# A nanobody against the strands of ribosomal protein bL21

An arginine stood out at this site on bL21, a protein of the large subunit of the bacterial ribosome. The starting nanobody hydrogen-bonded to it from both CDR1 and CDR3.

Target sequence: MYAVVKTGGKQYRVEENQVLQVELMGDIGESISLTPLMLVDGSTVLAKPSELENVNVNAEIVDRGKSKKITGFTYKNKSNQRRRWGHRQNYNEIKITSISRNK

Starting nanobody: QVQLQESGGGLVQAGGSLRLSCAASGSISSNDIMGWYRQAPGKEREFVAGILVSVLTEYADSVKGRFTISRDNAKNTVYLQMNSLKPEDTAVYYCAVQRGPPGPIPWDEESYYDYWGQGTQVTVSS

Predicted structure:
């Protein structure tokens, strides 16, 4: 059983007890709910809003860190230009504590 | 092994429509992502659209509102309905399949797609 959730502008395929890196959502120890876009349980697929209103994806914030810094560079006199810019953002690690379907 | 066969390409006037099909043979699950990429002459291959379990879809900004991806899991076939075609849509269109792990869904990350079709040419004349 897995769900697809949307947070921080990204979509994640998630399972119970999985840890994810996401944009900052709060303080370590906070419980949070994630918005489900889809629930898949064997051959059962729930994706209509009416089906999802009873689907709960809960998580706990378990850590805070910084994303990897990517070094930028440019090749001259070549059509193959690779550009990567150094960028660091704080993130949370969250643990999926439950994926449940009420009644 | 998965094999992908695209069809439905051709020549069409600007403003016209085409429907591409991609039949998959071999071991494909509804939980695998199927998608479309395209490559214009002299350009890098770019993401067009992707679909998971016939329901969850993602589109490149350049085709949003004009293209529709759909999937028939019973036939292991993905479709791309292309409406309001423009000359800049001219490209070879590739079908691709991804067995993405849990975590972020890498819709537009080409390296995550394990299987590719041979491509079908779409030419849009002005």
């Amino acid at each position: 059983m897995y769900a697809v959730v949307k947070t921080g502008g990204k979509q994640y395929r998630v399972e119970e007890n999985q840890v994810l890196q996401v944009e900052l959502m709060g303080d370590i120890g906070e419980s949070i709910s994630l918005t489900p876009l889809m629930l898949v349980d064997g051959s059962t697929v729930l994706a209509k809003p009416s089906e999802l209103e009873n689907v709960n994806v809960n998580a706990e914030i378990v850590d805070r860190g910084k994303s990897k810094k990517i070094t930028g560079f440019t090749y001259k006199n070549k059509s193959n230009q690779r550009r990567r810019w150094g960028h660091r953002q704080n993130y949370n690690e969250i643990k999926i504590t439950s994926i449940s379907r009420n009644k | 092994q998965v094999q992908l066969q695209e069809s439905g390409g051709g020549l069409v006037q600007a403003g016209g429509s085409l429907r591409l099909s991609c039949a998959a043979s071999g071991s494909i699950s509804s939980n695998d992502i199927m998608g479309w990429y395209r490559q214009a002459p002299g350009k890098e291959r770019e993401f067009v659209a992707g679909i998971l379990v016939s329901v969850l879809t993602e589109y490149a900004d350049s085709v949003k509102g004009r293209f529709t991806i759909s999937r028939d899991n019973a036939k292991n076939t993905v479709y791309l309905q292309m409406n309001s075609l423009k000359p800049e849509d001219t490209a070879v269109y590739y079908c691709a399949v991804q067995r993405g792990p849990p975590g972020p869904i890498p819709w537009d990350e080409e390296s995550y797609y394990d299987y590719w079709g041979q491509g079908t040419q779409v030419t849009v004349s002005s």

All structures and binding changes were computed, and none was confirmed by measurement. Numbering is sequential along each chain, rather than following an antibody scheme.

The arginine was the target's R13, on a strand with K10, Q11 and Y12. The nanobody's CDR3 ran alongside this strand, pairing backbones with Q11 and R13. CDR1 met the target's Y2, while CDR2 covered a nonpolar patch formed by V4, M38, V45 and A47.

## CDR2 and the surface around M38

The first variant, V to T at position 53, was predicted to bind more avidly than the starting nanobody and became the best design so far. In CDR2, V53 had rested against the target's M38 and V45. T53 kept only M38, which the binder's L56 now also reached. Threonine has valine's branched shape but carries a hydroxyl, which may suit a partly exposed position, although no new hydrogen bond appeared.

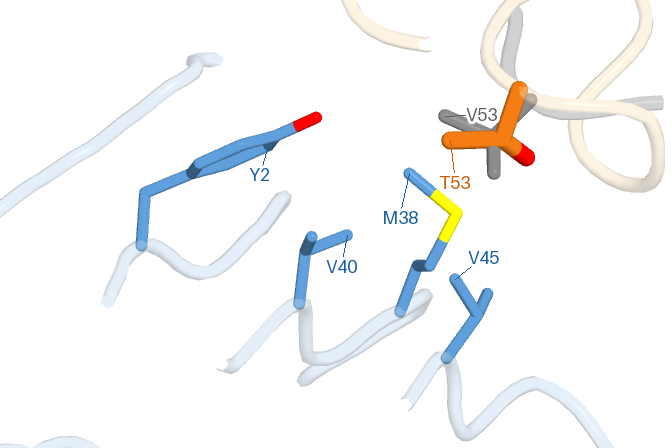
V to T at position 53 beside the target's Y2, M38, V40 and V45, with the old side chain gray, the new one orange and target residues blue. Dashes in these pictures mark polar contacts in a single prediction; the text follows the consensus of the predictions, so the two can differ.

The next variant combined T to M at position 53, P to F at position 104 and W to L at position 107, and the predicted effect on binding was a large reduction. The original residues had engaged the target's M38, Y12 and Q11, respectively. The variant could not be placed reliably on the target, so no single substitution could be blamed, though leucine lacks tryptophan's ability to donate a side-chain hydrogen bond.

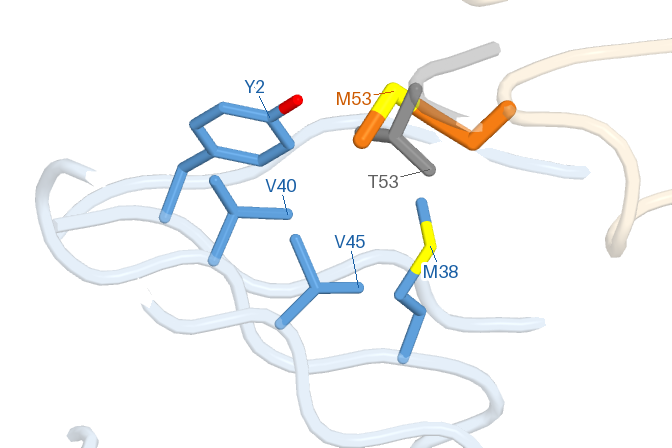
T to M at position 53, near the target's Y2, M38, V40 and V45.

As a result of E to G at position 58, computed affinity decreased. The binder's E58 had made no lasting contact with the target, yet the variant's binding arrangement was uncertain. Lost contacts did not explain this, but a flexible glycine may have loosened the support for CDR2.

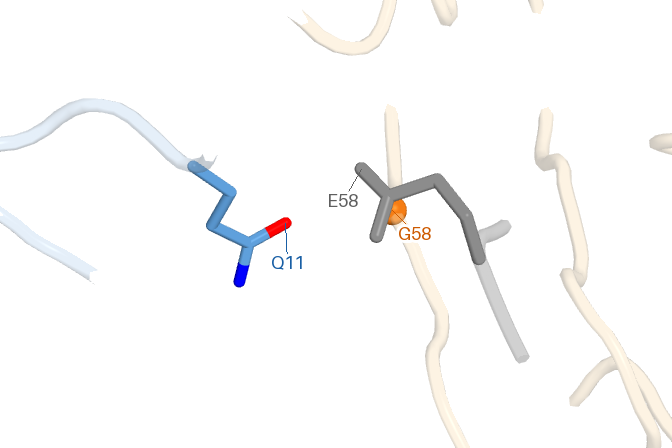
E to G at position 58, shown with the target's Q11.

## CDR1, CDR3 and the surface from Y2 to R13

For binding, N to D at position 31 was predicted to be about neutral, and it was not kept at this stage. Like asparagine, aspartate lay against the target's Y2 and hydrogen-bonded to it, while its backbone bonded to R13. Both side chains have a similar shape and can accept a hydrogen bond, which probably made them interchangeable here.

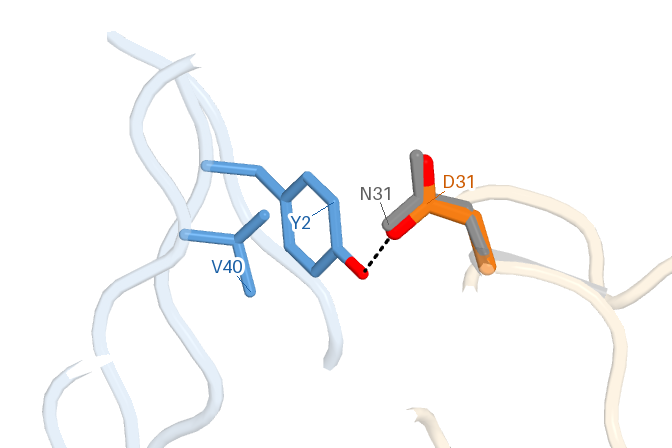
N to D at position 31, beside the target's Y2 and V40.

Together, E to L at position 58, G to Y at position 103 and I to Y at position 105 were predicted to weaken binding greatly. The binder's G103 and I105 had paired with the backbones of the target's R13 and Q11, and I105 had also nestled against V4, Q11 and Y12. No dependable model of the complex emerged. The tyrosines may have crowded this close pairing, but their effects could not be separated from the change at position 58.

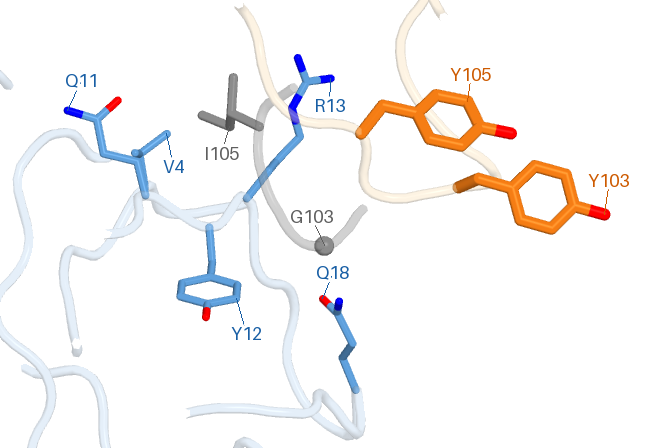
I to Y at position 105 and G to Y at position 103, laid onto the earlier pose with the target's V4, Q11, Y12, R13 and Q18.

The variant with I to A at position 33 was expected to bind less avidly than the best design so far. Either CDR1 residue only grazed the target's R13. The binder even gained contacts, from P102 to the target's E15 and from I105 to R13, so the contacts did not account for the decline. Isoleucine may instead have helped support the binder's loops.

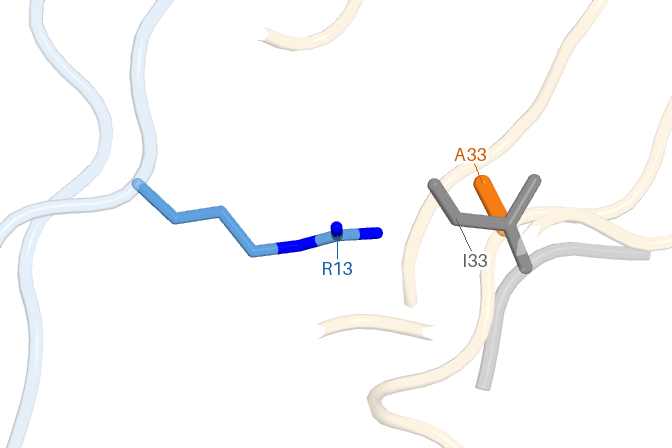
I to A at position 33, near the target's R13.

The modelled effect of I to P at position 105 was a reduction in binding. I105 had supplied both nonpolar packing against the target's V4, Q11 and Y12 and a backbone bond with Q11, and the variant's position on the target was unresolved. Proline has no backbone NH and restricts the chain's shape, so it probably fitted poorly into this strand-like pairing.

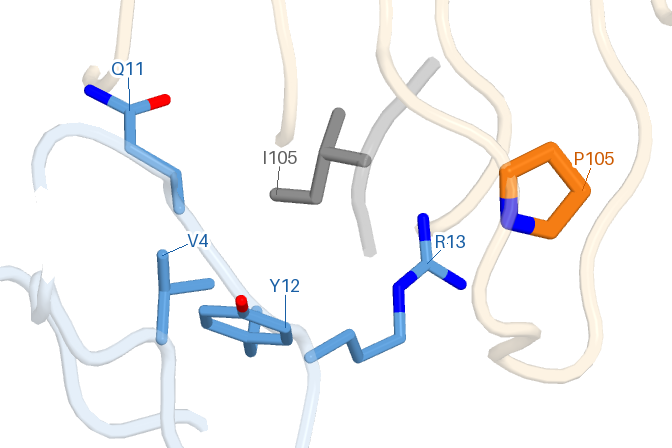
I to P at position 105, laid onto the earlier pose with the target's V4, Q11, Y12 and R13.

With I to F at position 33, predicted affinity fell sharply. The glancing contact with the target's R13 gave way to a complex that could not be modelled with confidence. Since both alanine and phenylalanine fared worse, this position seemed to need a side chain close to isoleucine in size and shape.

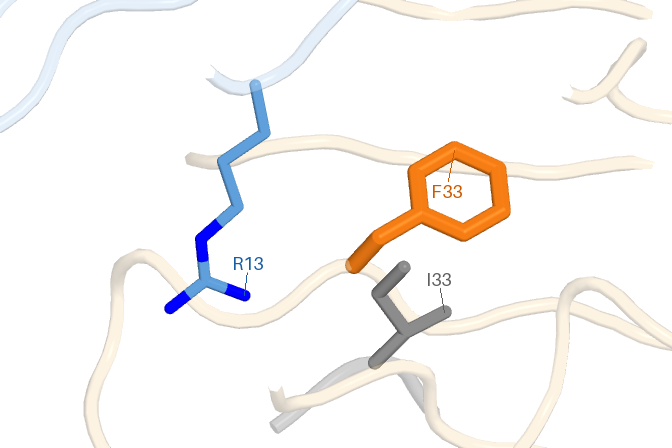
I to F at position 33, near the target's R13.

The combination of S to R at position 30, N to D at position 31 and P to L at position 104 was predicted to be beneficial, and all three substitutions were carried forward. Where S30 had made no stable contact, the long R30 hydrogen-bonded to the backbone of the target's loop residue G42. D31 preserved the contacts with Y2 and R13. L104 lay against K10 as well as proline's partner Y12, and the binder's I105 gained contact with R13. Because D31 alone had been about neutral, the gain probably came from R30, L104 or both.

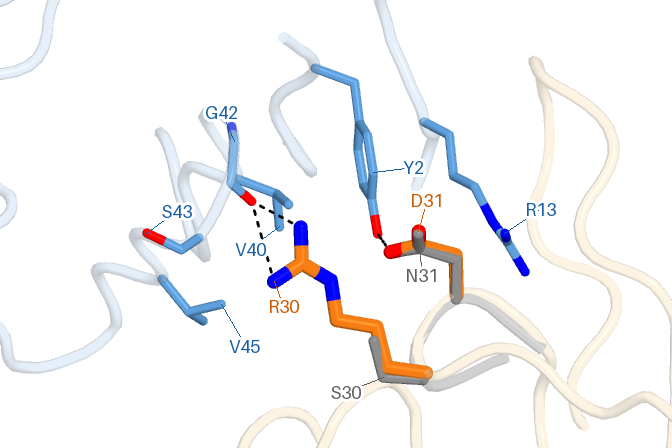
N to D at position 31 and S to R at position 30, with the old binder laid onto the new pose beside the target's Y2, R13, V40, G42, S43 and V45.

## CDR3 along the Q11 to R13 strand

In the computations, W to S at position 107 greatly weakened binding. The binder's W107 had hydrogen-bonded to the target's Q11, whereas the serine variant had no credible placement. Serine can also form hydrogen bonds, but it probably lacked the reach and bulk of the indole ring.

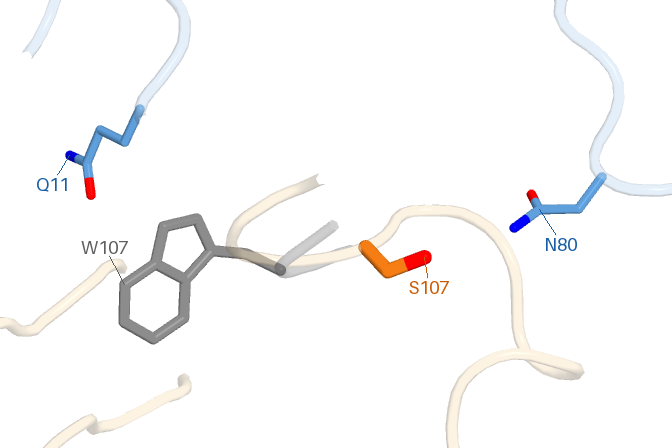
W to S at position 107, laid onto the earlier pose with the target's Q11 and N80.

The variant with G to T at position 103 was predicted to bind more avidly and became the best design so far. Glycine had offered only a backbone bond with the target's R13. Threonine kept it, packed against Y12 and L20, and hydrogen-bonded to Q18. Its methyl and hydroxyl groups apparently suited this mixed surface, outweighing the loss of the binder's D31 backbone bond to R13 and an L56 contact with the target's L37.

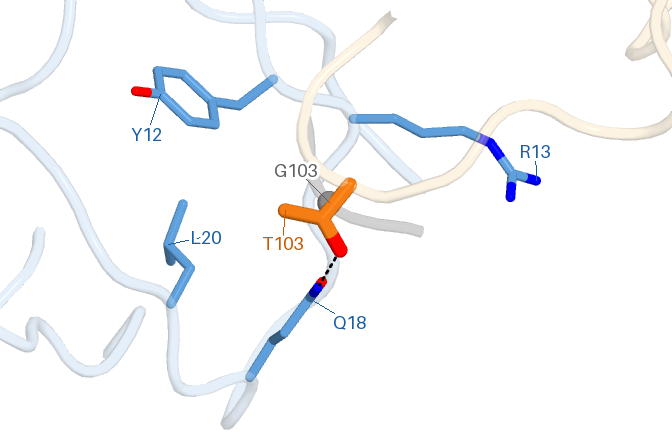
G to T at position 103, among the target's Y12, R13, Q18 and L20.

## The rim and center of the interface

The joint effect of R to S at position 30, L to F at position 52 and L to P at position 104 was a large reduction in predicted binding. S30 gave up the bond to the target's G42, while P104 still touched K10 and Y12. F52 reached beyond M38 to Y2 and V4, and the binder's L56 regained L37. Meanwhile, T103 lost its Y12 packing, its Q18 bond and its backbone pairing with R13, though it bonded to the R13 backbone in another way. Wider CDR2 packing may have come at the expense of CDR3, but no one substitution was isolated.

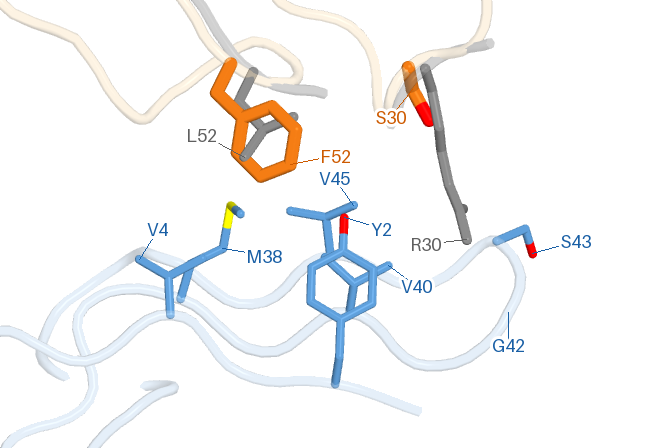
L to F at position 52 and R to S at position 30, with the target's Y2, V4, M38, V40, G42, S43 and V45.

After E to S at position 58, P to D at position 101 and I to H at position 105, computed affinity dropped steeply. The binder's E58 and P101 had only brushed the target's Q11 and R13, respectively, whereas I105 had fitted against V4, Q11, Y12 and R13. The variant's binding geometry was uncertain. A polar histidine may have suited that pocket poorly, although the other substitutions could have disturbed the loops.

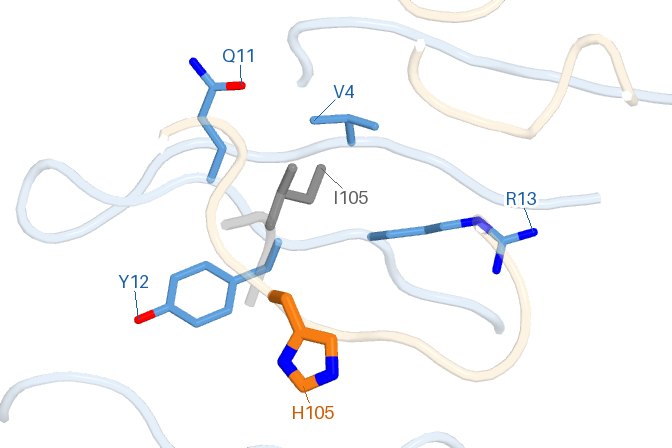
I to H at position 105, laid onto the earlier pose with the target's V4, Q11, Y12 and R13.

Combining T to I at position 53, L to W at position 56 and T to M at position 103 was predicted to be strongly detrimental. The binder's T53 and L56 had covered the target's M38, with L56 also on V4, and T103 had bonded to Q18. No trustworthy complex was obtained. All the replacements were larger and both threonine hydroxyls were removed, so crowding or lost polarity could have contributed.

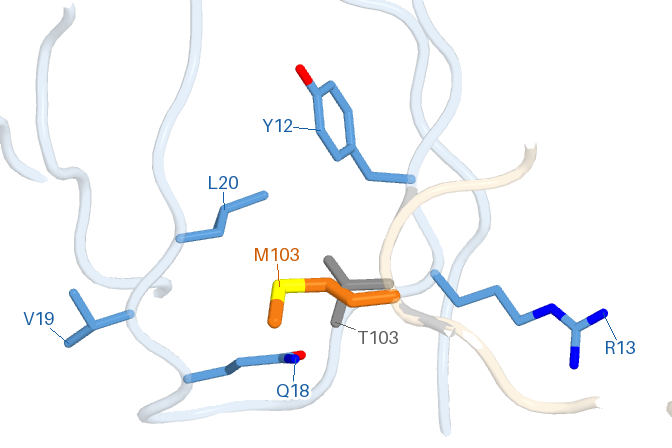
T to M at position 103, with the target's Y12, R13, Q18, V19 and L20.

A variant with L to W at position 104, I to W at position 105 and E to Y at position 109 was predicted to weaken binding severely. The binder's L104 and I105 had fitted closely along the target's K10 to R13 stretch, while E109 had no persistent partner. The variant could not be positioned reliably. Adjacent tryptophans may have been too bulky for this strand, though neither was tested alone.

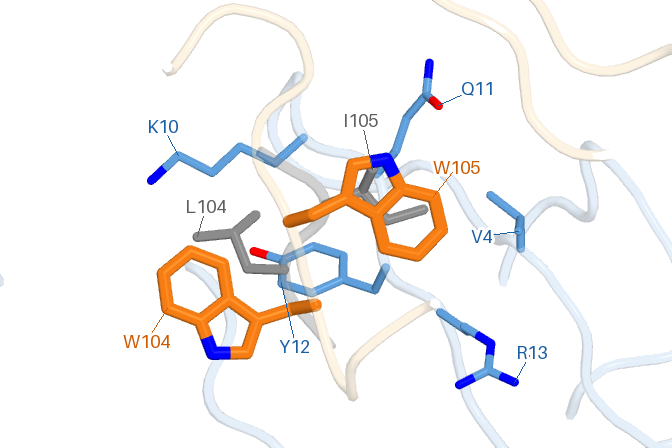
I to W at position 105 and L to W at position 104, laid onto the earlier pose with the target's V4, K10, Q11, Y12 and R13.

The variant carrying R to S at position 30, T to V at position 53 and E to T at position 109 was expected to bind less avidly than the best design so far. S30 again lost the bond to the target's G42, and neither residue at position 109 made lasting contact. V53 recovered the target's V45, and the binder's L56 touched L37. The decline despite this extra packing was consistent with the earlier gains involving R30 and T53, without separating their contributions.

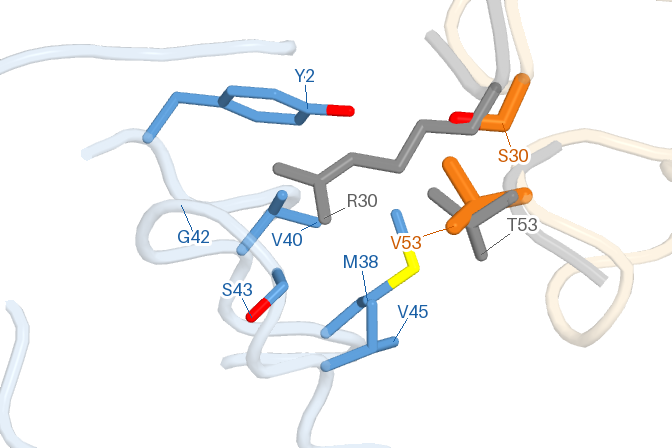
T to V at position 53 and R to S at position 30, with the target's Y2, M38, V40, G42, S43 and V45.

The predicted effect of L to F at position 104 was a large reduction in binding. Phenylalanine touched the target's K10 and Y12 just as leucine had, so the contacts offered no explanation. A rigid ring may have fitted less comfortably there, in keeping with the poor predictions for the other variants with an aromatic residue at this position.

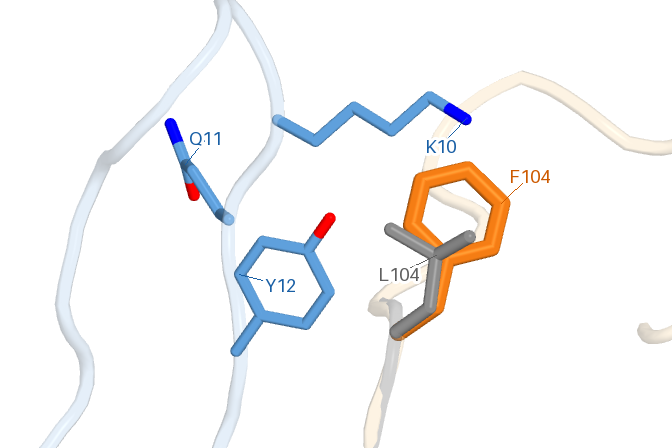
L to F at position 104, beside the target's K10, Q11 and Y12.

## What the target asked of a binder

The best design overall carried S to R at position 30, N to D at position 31, V to T at position 53, G to T at position 103 and P to L at position 104. It was predicted to bind far better than the starting nanobody, with moderate confidence in its modelled interface.

Final nanobody: QVQLQESGGGLVQAGGSLRLSCAASGSISRDDIMGWYRQAPGKEREFVAGILTSVLTEYADSVKGRFTISRDNAKNTVYLQMNSLKPEDTAVYYCAVQRGPPTLIPWDEESYYDYWGQGTQVTVSS

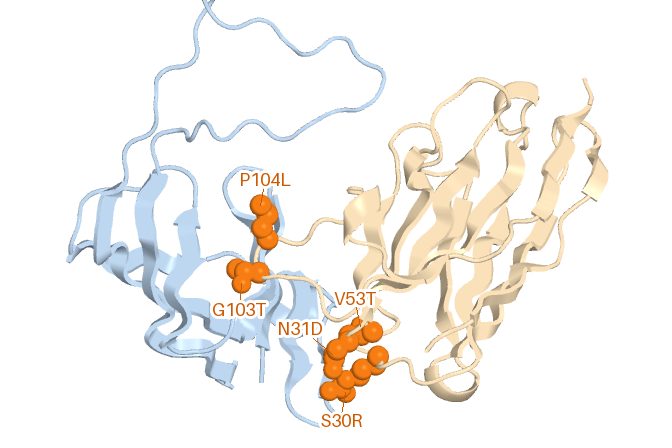
The whole final complex, with the target pale blue, the binder pale orange and the side chains that differ from the start as orange spheres.

The predictions favored a CDR3 that paired its backbone with the target's Q11 and R13. Along it, they preferred a small hydroxyl-bearing threonine at position 103 for Q18, Y12 and L20, a leucine at 104 against K10 and Y12, an isoleucine at 105 against V4 and the strand, and a tryptophan at 107 for Q11.

In CDR1, the favored design had a long hydrogen-bond donor at position 30 reaching the target's G42, and either aspartate or asparagine suited position 31 beside Y2. In CDR2, it covered the M38 patch with aliphatic residues at 52, 55 and 56 and a threonine at 53.

The predictions argued against phenylalanine at binder position 104, proline at 105, serine at 107, glycine at 58, and either shrinking or enlarging I33. Bulky replacements at 52, 56, 103 and 105 also fared poorly, though only in combinations. Extra contacts alone did not ensure stronger predicted binding.